The starting design was a 71-residue minibinder modelled against the crossover junction endodeoxyribonuclease RuvC from Myxococcota, with its first and third helices lying on a largely helical surface of the target.

Target sequence: MRILGVDPGTLHLGWGLVDSAGNRMRHVAHGVIDLNAKEHLATRLDQMERELSAVIREFRPEGGSVETLFFHKDPQAASKLGHARGVVLFTLARAGLPVFEYAPTKVKQTVTGRGRADKKQVAMMIRTLFALERPPKSDAADALALAVTHLRRAPLDAMLQANPALRPKKTSRRSPPARKKSL

Starting design: MKEEVERDLYRPLRIVVAFLRGDDGDAFAAEVEREGRRAVLRALREQDDEDDIYEYFFDELHRIILRARAR

In silico complex, binder last:
Amino acid sequence: MRILGVDPGTLHLGWGLVDSAGNRMRHVAHGVIDLNAKEHLATRLDQMERELSAVIREFRPEGGSVETLFFHKDPQAASKLGHARGVVLFTLARAGLPVFEYAPTKVKQTVTGRGRADKKQVAMMIRTLFALERPPKSDAADALALAVTHLRRAPLDAMLQANPALRPKKTSRRSPPARKKSL
Amino acid sequence: MKEEVERDLYRPLRIVVAFLRGDDGDAFAAEVEREGRRAVLRALREQDDEDDIYEYFFDELHRIILRARAR
Repeated sequence: MRILGVDPGTLHLGWGLVDSAGNRMRHVAHGVIDLNAKEHLATRLDQMERELSAVIREFRPEGGSVETLFFHKDPQAASKLGHARGVVLFTLARAGLPVFEYAPTKVKQTVTGRGRADKKQVAMMIRTLFALERPPKSDAADALALAVTHLRRAPLDAMLQANPALRPKKTSRRSPPARKKSL
Repeated sequence: MKEEVERDLYRPLRIVVAFLRGDDGDAFAAEVEREGRRAVLRALREQDDEDDIYEYFFDELHRIILRARAR
């Protein structure tokens, strides 16, 4: 199973591809789509769609893993993130890919064991897990972390749904972070 | 301060060991865990700043894995 993780942004979009087979995970590719700050937002969003679609066509992932929209104190930052995230969701849906969403703390908890890990720690962990020569750039590392989170959480979530006796007793919480969402 | 950082470093070590156990088997994962625990103590002894402790630890853990695979 191949999953595309995407870390949206209006200037830098991280993407990462991870394969799983049985209990093994393998790094396939990662990168950052760099957008020109001197271009208007609409032009940047158009380029983002085109380049992300090209990644999808080349690598043929079976699903997308994206960060859940996290509330920012800065309304302008929240708006820019919302625009970039909207383009990412549209691009994945138009490609016919299921989209899975994860909270930032769940991603950090799954990959590092620490919900408060910073971006550098995530990148160093991703390097270690995949034995990469260098830590990926932070946006790409976050994207790889989203793919890993889905691949680790989806089998567990399926097992917990099949056997409710294995679920934690906190039944008042929402389902585990690996949520199946239609666009 | 360093006691919290020590406890916090064992969490990512456990994640790495579990990942390696799936990929490389129990014996390999156990070796990396043993050497990784030593790397936690070295990082705490040789670095004072929290960010430097984490960087040292992850660099050491990366090298431990590469050496173990080269055998």

In helix 1, Pro12, Ile15 and Val16 gathered around target Met125, Phe19 lay against target Met25, Leu129 and Phe130, and Asp8 paired with target Arg114. From helix 3, Tyr54, Phe58, Leu61 and His62 covered the target between Gln121 and Leu132, while Glu55 and Asp59 formed salt bridges with target Lys120 and Arg127.

All structures and effects were obtained by computation, not by experiment. Substitutions refer to the binder, and each mutant was compared with the parent sequence, the best design up to that point.

## Mutant 1

Under Phe19Tyr + Asp59Leu, predicted affinity moved downward. Tyr19 gained a hydrogen bond to the backbone of target Met25 but lost contact with Phe130, and Leu59 only grazed target Arg127, the former salt-bridge partner. Either a hydroxyl at a nonpolar patch or the missing charge pair could have been responsible.

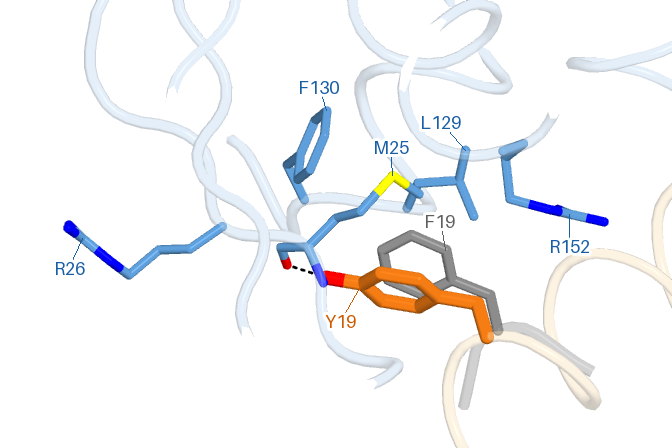
Phe19Tyr near target Met25, Leu129 and Phe130, with the old side chain gray, the new one orange and target residues blue. Throughout, dashed lines are the polar contacts of just the one model drawn; the text counts only contacts that most of the models share.

## Mutant 2

Ile15Ala + His62Tyr left the design a much weaker binder in the prediction. Tyr62 kept the histidine's contacts and added packing against target Leu132, but Ala15 scarcely reached target Met125, and binder Val16 lost contact with target Thr128. Poorer nonpolar packing along helix 1 was a plausible cause, although the tyrosine may have contributed.

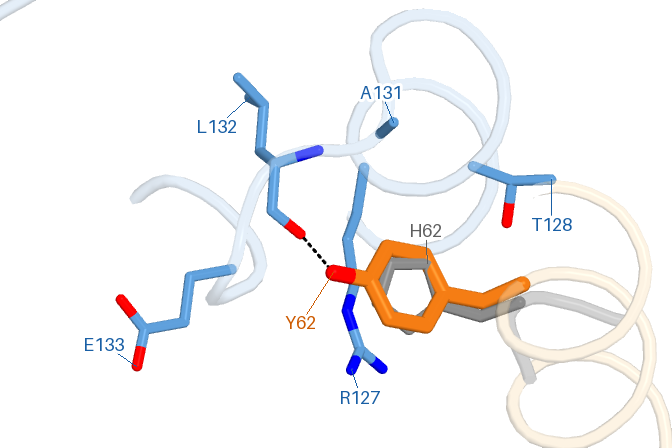
His62Tyr beside target Arg127, Ala131 and Leu132.

## Mutant 3

With Tyr54Glu + Phe58Gln, the modelled complex was about as stable as before. Glu54 replaced the tyrosine's hydrogen bond to target Arg114 with a salt bridge. Gln58 stayed against target Met124, lost Met125 and hydrogen-bonded to Thr128. The new polar interactions may have offset the lost aromatic packing. The parent sequence was retained.

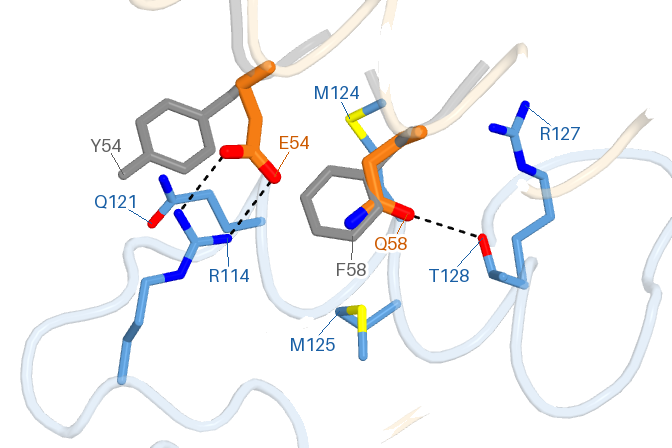
Tyr54Glu and Phe58Gln with target Arg114, Gln121, Met124 and Thr128.

## Mutant 4

Predicted affinity for the Phe58Leu + Leu61Lys mutant went down sharply. The original residues had rested on target Met124, Met125 and Thr128, but the mutant could not be placed reliably on the target, so its contacts were unknown. Putting a charge at a packed leucine position while shrinking a neighbor may have disrupted this face of helix 3.

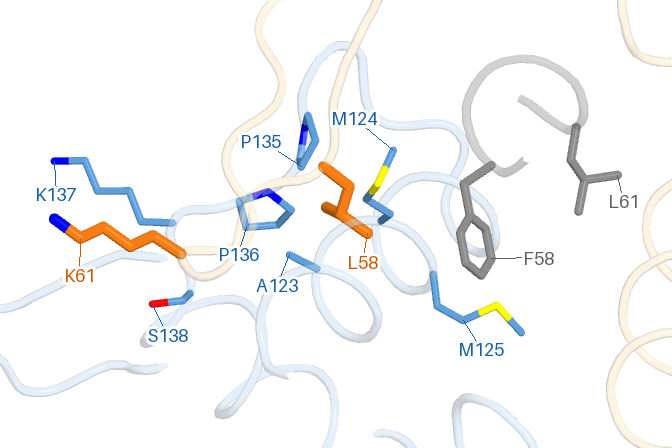
Phe58Leu and Leu61Lys laid onto the pose of the parent sequence, with target Ala123, Met124 and Met125 among the residues drawn.

## Mutant 5

For Tyr54Met, the predicted binding outlook was roughly neutral. Methionine still leaned on target Arg114 but gave up the hydrogen bond to it and the contact with target Gln121. Together with mutant 3, this suggested that position 54 needed neither a ring nor a hydroxyl. Tyr54 was kept.

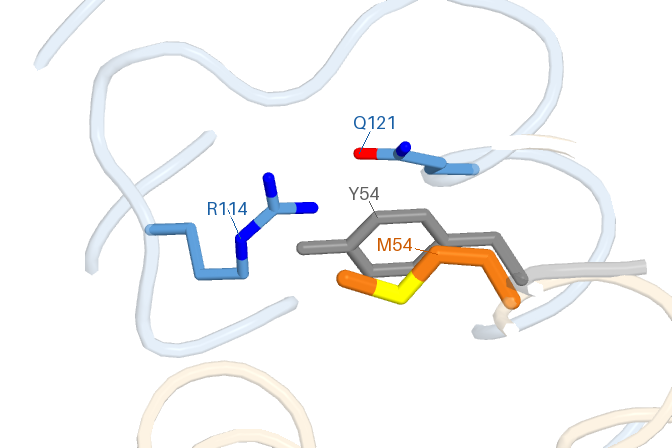
Tyr54Met beside target Arg114 and Gln121.

## Mutant 6

Under Phe58Tyr + Asp59Ser, computed affinity hardly moved. Tyr58 preserved the packing on target Met124 and Met125 and also reached Gln121, whereas Ser59 lost the salt bridge to target Arg127. That bridge was therefore either dispensable or compensated, perhaps by a new one between binder Asp23 and target Arg24. Neither substitution was adopted.

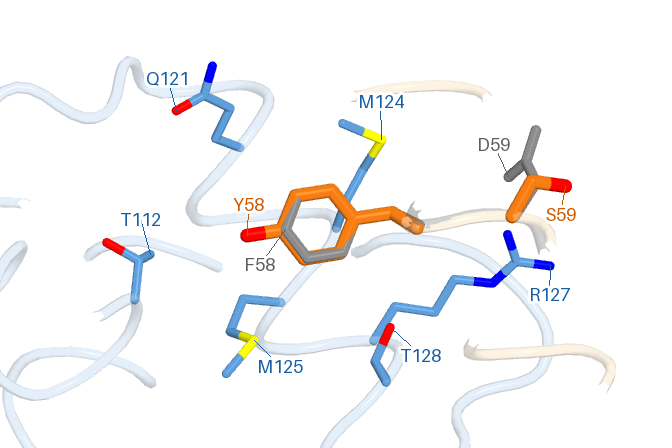
Phe58Tyr and Asp59Ser near target Gln121, Met124, Met125 and Arg127.

## Mutant 7

Gly22Asp + Arg69Ile gave a weaker predicted binder. Unlike the glycine, Asp22 packed against target Asn23 and formed a salt bridge with target Arg152. Ile69, like the arginine, only brushed target Ala131. The added contacts did not explain the decline.

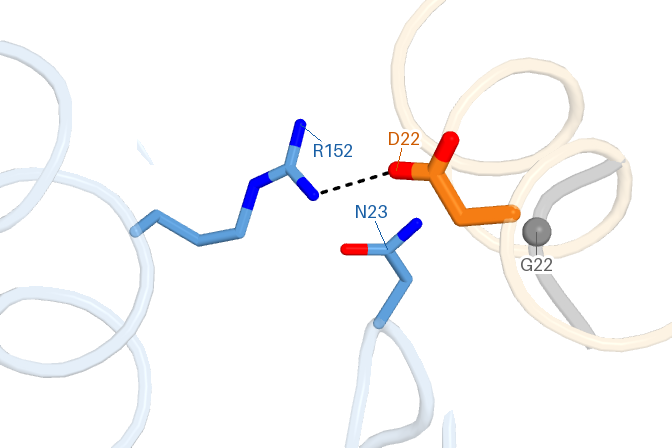
Gly22Asp between target Asn23 and Arg152.

## Mutant 8

Once the binder acquired Pro12Ser, the complex was predicted to be more stable. Proline had packed on target Met125, whereas serine made only marginal contact with it and with target Thr112, and the bridge from binder Glu55 to target Lys120 disappeared. These contacts did not account for the gain. Proline lacks the amide hydrogen used in helical hydrogen bonding, so its removal may have let helix 1 settle better. This mutant became the parent sequence.

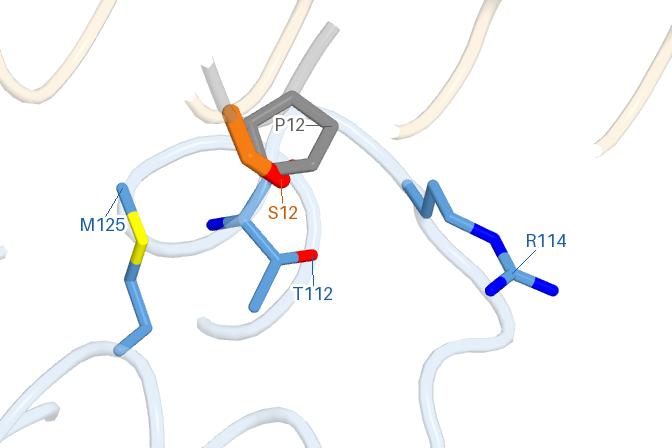
Pro12Ser near target Thr112 and Met125.

## Mutant 9

Predicted affinity for the Asp8Asn + Ile15Val mutant went up. Asn8 remained against target Arg114 without the salt bridge, and Val15 kept contact with target Met125 while releasing Thr112. The shorter branched side chain may have fitted more easily beside the target backbone, but the effects of the substitutions could not be separated. Both were carried forward.

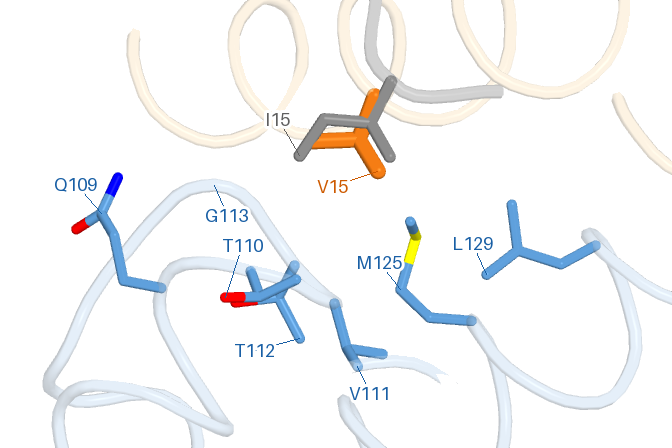
Ile15Val near target Val111, Thr112, Gly113 and Met125.

## Mutant 10

The computed outlook for Gly22Ala + Asp59Glu was about neutral. Ala22 added packing against target Asn23, and the longer Glu59 maintained the salt bridge to target Arg127. Binder Asp23 lost a hydrogen bond to the backbone of target Met25. These modest changes appeared either to cancel or to matter little, and the parent sequence stood.

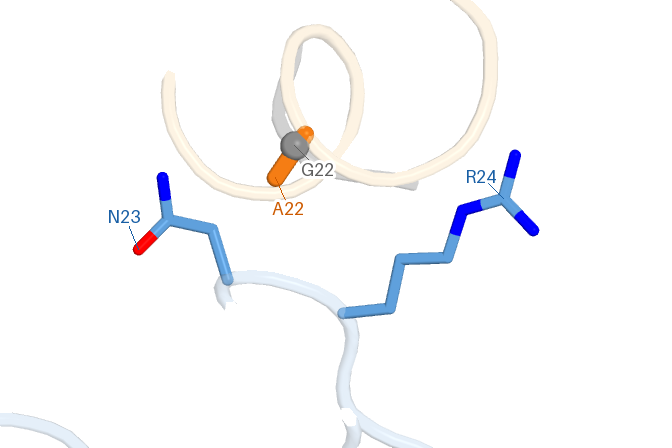
Gly22Ala beside target Asn23 and Arg24.

## Mutant 11

Under Asn8Arg + Val15Gln, modelled affinity moved far downward. Arg8 brought a positive charge close to target Arg114, as binder Arg11 now also did. Gln15 hydrogen-bonded to the backbone of target Thr110 and packed on Thr112, Gly113 and Met125. However, binder Ser12 lost its hold on target Met125 and a hydrogen bond to the Thr112 backbone, both present in the parent sequence by then. Charge repulsion and crowding by the longer glutamine were both plausible causes.

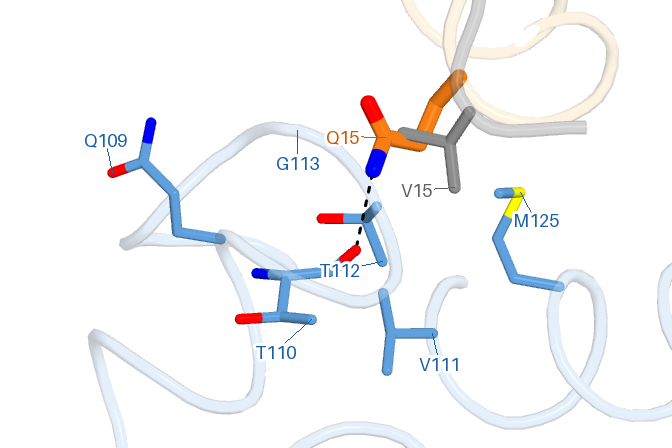
Val15Gln among target Thr110, Thr112, Gly113 and Met125.

## Mutant 12

Val15Ile + Phe19Met left the design a far weaker predicted binder. Restoring Ile15 recovered contact with target Thr112, while binder Arg11 came away from target Gly113. Met19 touched the same target residues as phenylalanine, namely Met25, Leu129 and Phe130. A flexible chain may have filled that patch less well than a flat ring, and the extra bulk at position 15 may have added to the cost.

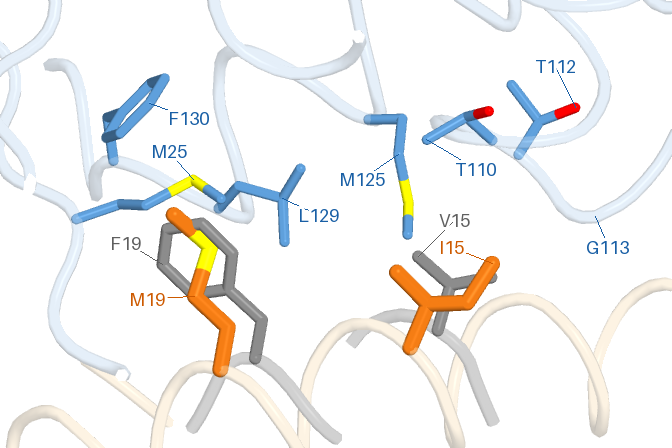
Val15Ile and Phe19Met with target Met25, Thr112, Met125, Leu129 and Phe130.

## Mutant 13

With Asn8Lys + Asp59Gly, the complex was expected to be less stable. Lys8 lay against target Arg114, as asparagine had, and Gly59 abandoned the salt bridge to target Arg127. Because mutant 6 had tolerated losing that bridge, the positive charge near Arg114 or the poor helix-forming tendency of glycine seemed likelier explanations.

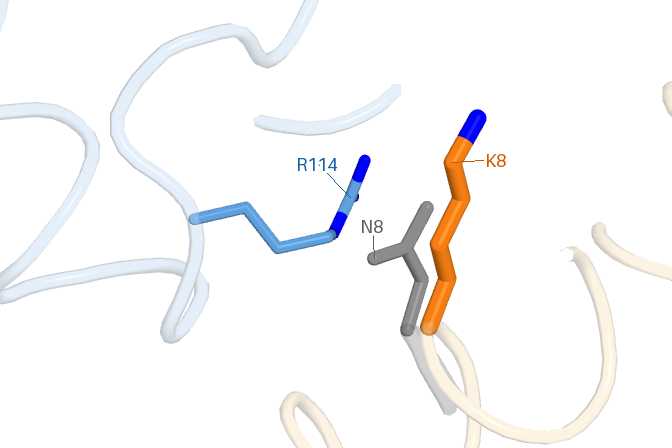
Asn8Lys beside target Arg114.

## Mutant 14

Predicted affinity for the Val16Arg + Gly22Ala mutant went down steeply. Arg16 retained the valine's contacts with target Met125, Thr128 and Leu129 and added hydrogen bonds to the backbone of the last two. Yet binder Ser12 lost target Met125, and binder Phe19 exchanged target Phe130 for Arg152. Ala22 again met target Asn23 and had been tolerated in mutant 10, so suspicion fell on the long, charged arginine in a mostly nonpolar site.

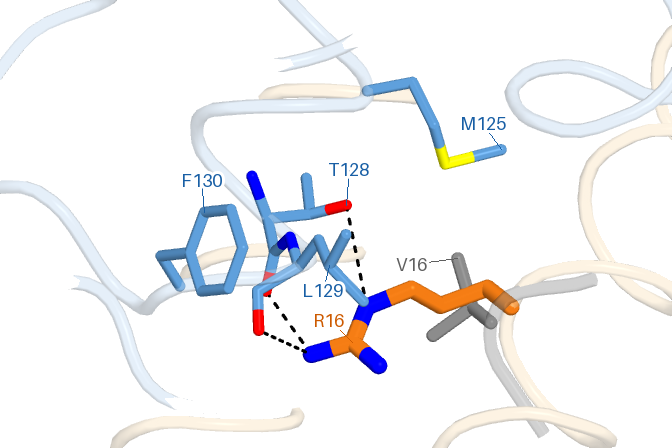
Val16Arg against target Met125, Thr128 and Leu129.

## Mutant 15

For Tyr10Leu + Asp23Asn, the predicted binding outlook was positive. Neither residue at position 10 made lasting contact with the target. Binder Asn23, like the aspartate, packed on target Arg24 and hydrogen-bonded to the Met25 backbone. The unchanged contacts left the gain unexplained, although leucine may have stabilized helix 1, or the neutral amide may have suited the target backbone better. Both substitutions entered the parent sequence.

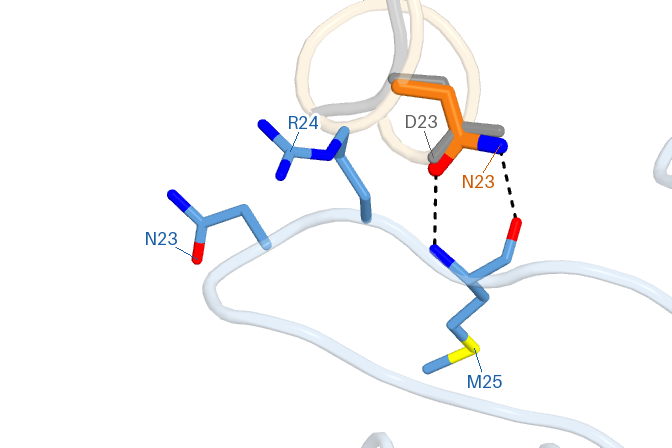
Asp23Asn beside target Asn23, Arg24 and Met25.

## Mutant 16

Under Ala18Ser + Phe19Met, computed affinity fell. Ser18 formed a hydrogen bond with target Arg152, which alanine had only skimmed. Met19 kept target Met25, Leu129 and Phe130 but lost the ring's contact with Arg152. As in mutant 12, the result was consistent with a preference for phenylalanine, though methionine was never tested alone.

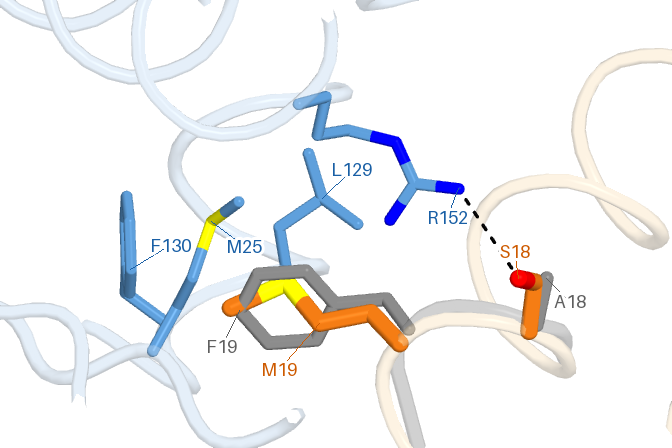
Ala18Ser and Phe19Met near target Met25, Leu129, Phe130 and Arg152.

## Mutant 17

Val15Thr + Asn23Phe made the design a much weaker binder by prediction. Thr15 still touched target Met125 but put a hydroxyl in place of a methyl group. Phe23 stayed on target Arg24 and lost the hydrogen bond to the Met25 backbone. A polar group at a nonpolar contact, the missing hydrogen bond or both may have caused the drop.

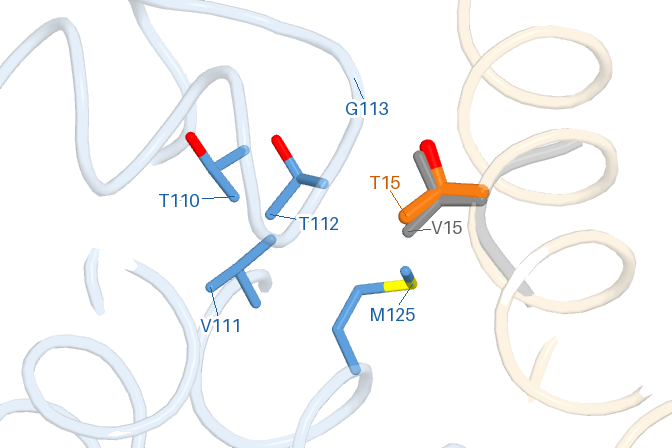
Val15Thr near target Thr112, Gly113 and Met125.

## The final design and the preferences of the target

The best design overall was mutant 15, which carried Asp8Asn + Tyr10Leu + Pro12Ser + Ile15Val + Asp23Asn. It was predicted to bind far better than the starting design, and its interface was modelled with confidence.

Final design: MKEEVERNLLRSLRVVVAFLRGNDGDAFAAEVEREGRRAVLRALREQDDEDDIYEYFFDELHRIILRARAR

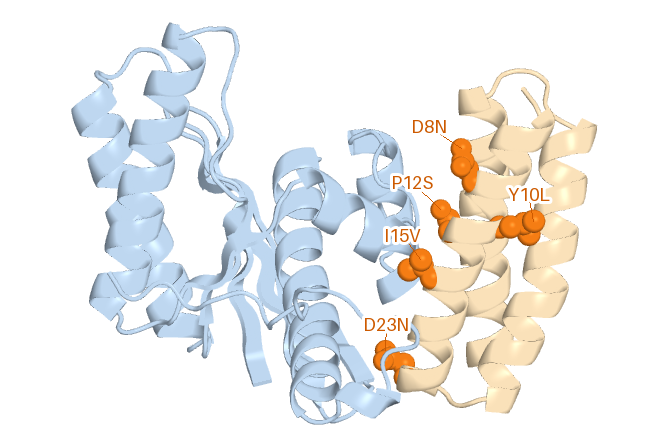
The whole final complex, with the target pale blue, the binder pale orange and side chains that differ from the start as orange spheres.

The predictions favored compact side chains from helix 1 around target Met125: serine rather than proline at position 12, and valine at positions 15 and 16. Phenylalanine was preferred at position 19, against target Met25, Leu129 and Phe130. Neutral asparagines suited position 8, beside target Arg114, and position 23, which hydrogen-bonded to the target Met25 backbone. Apart from Pro12Ser, these preferences were inferred from paired substitutions.

On helix 3, Phe58, Leu61 and His62 covered target Met124, Met125, Arg127 and Thr128. Positions 54, 58 and 59 accepted some alternatives without predicted gain, whereas the mutants altering Leu61 or His62 fared far worse.

The predictions argued against positive charge at position 8, arginine at 16, lysine at 61, methionine or tyrosine at 19, and alanine or polar residues at 15. Added hydrogen bonds and salt bridges did not reliably help. What the models favored was a regular helix with well-fitted nonpolar side chains over the target's methionine-rich surface.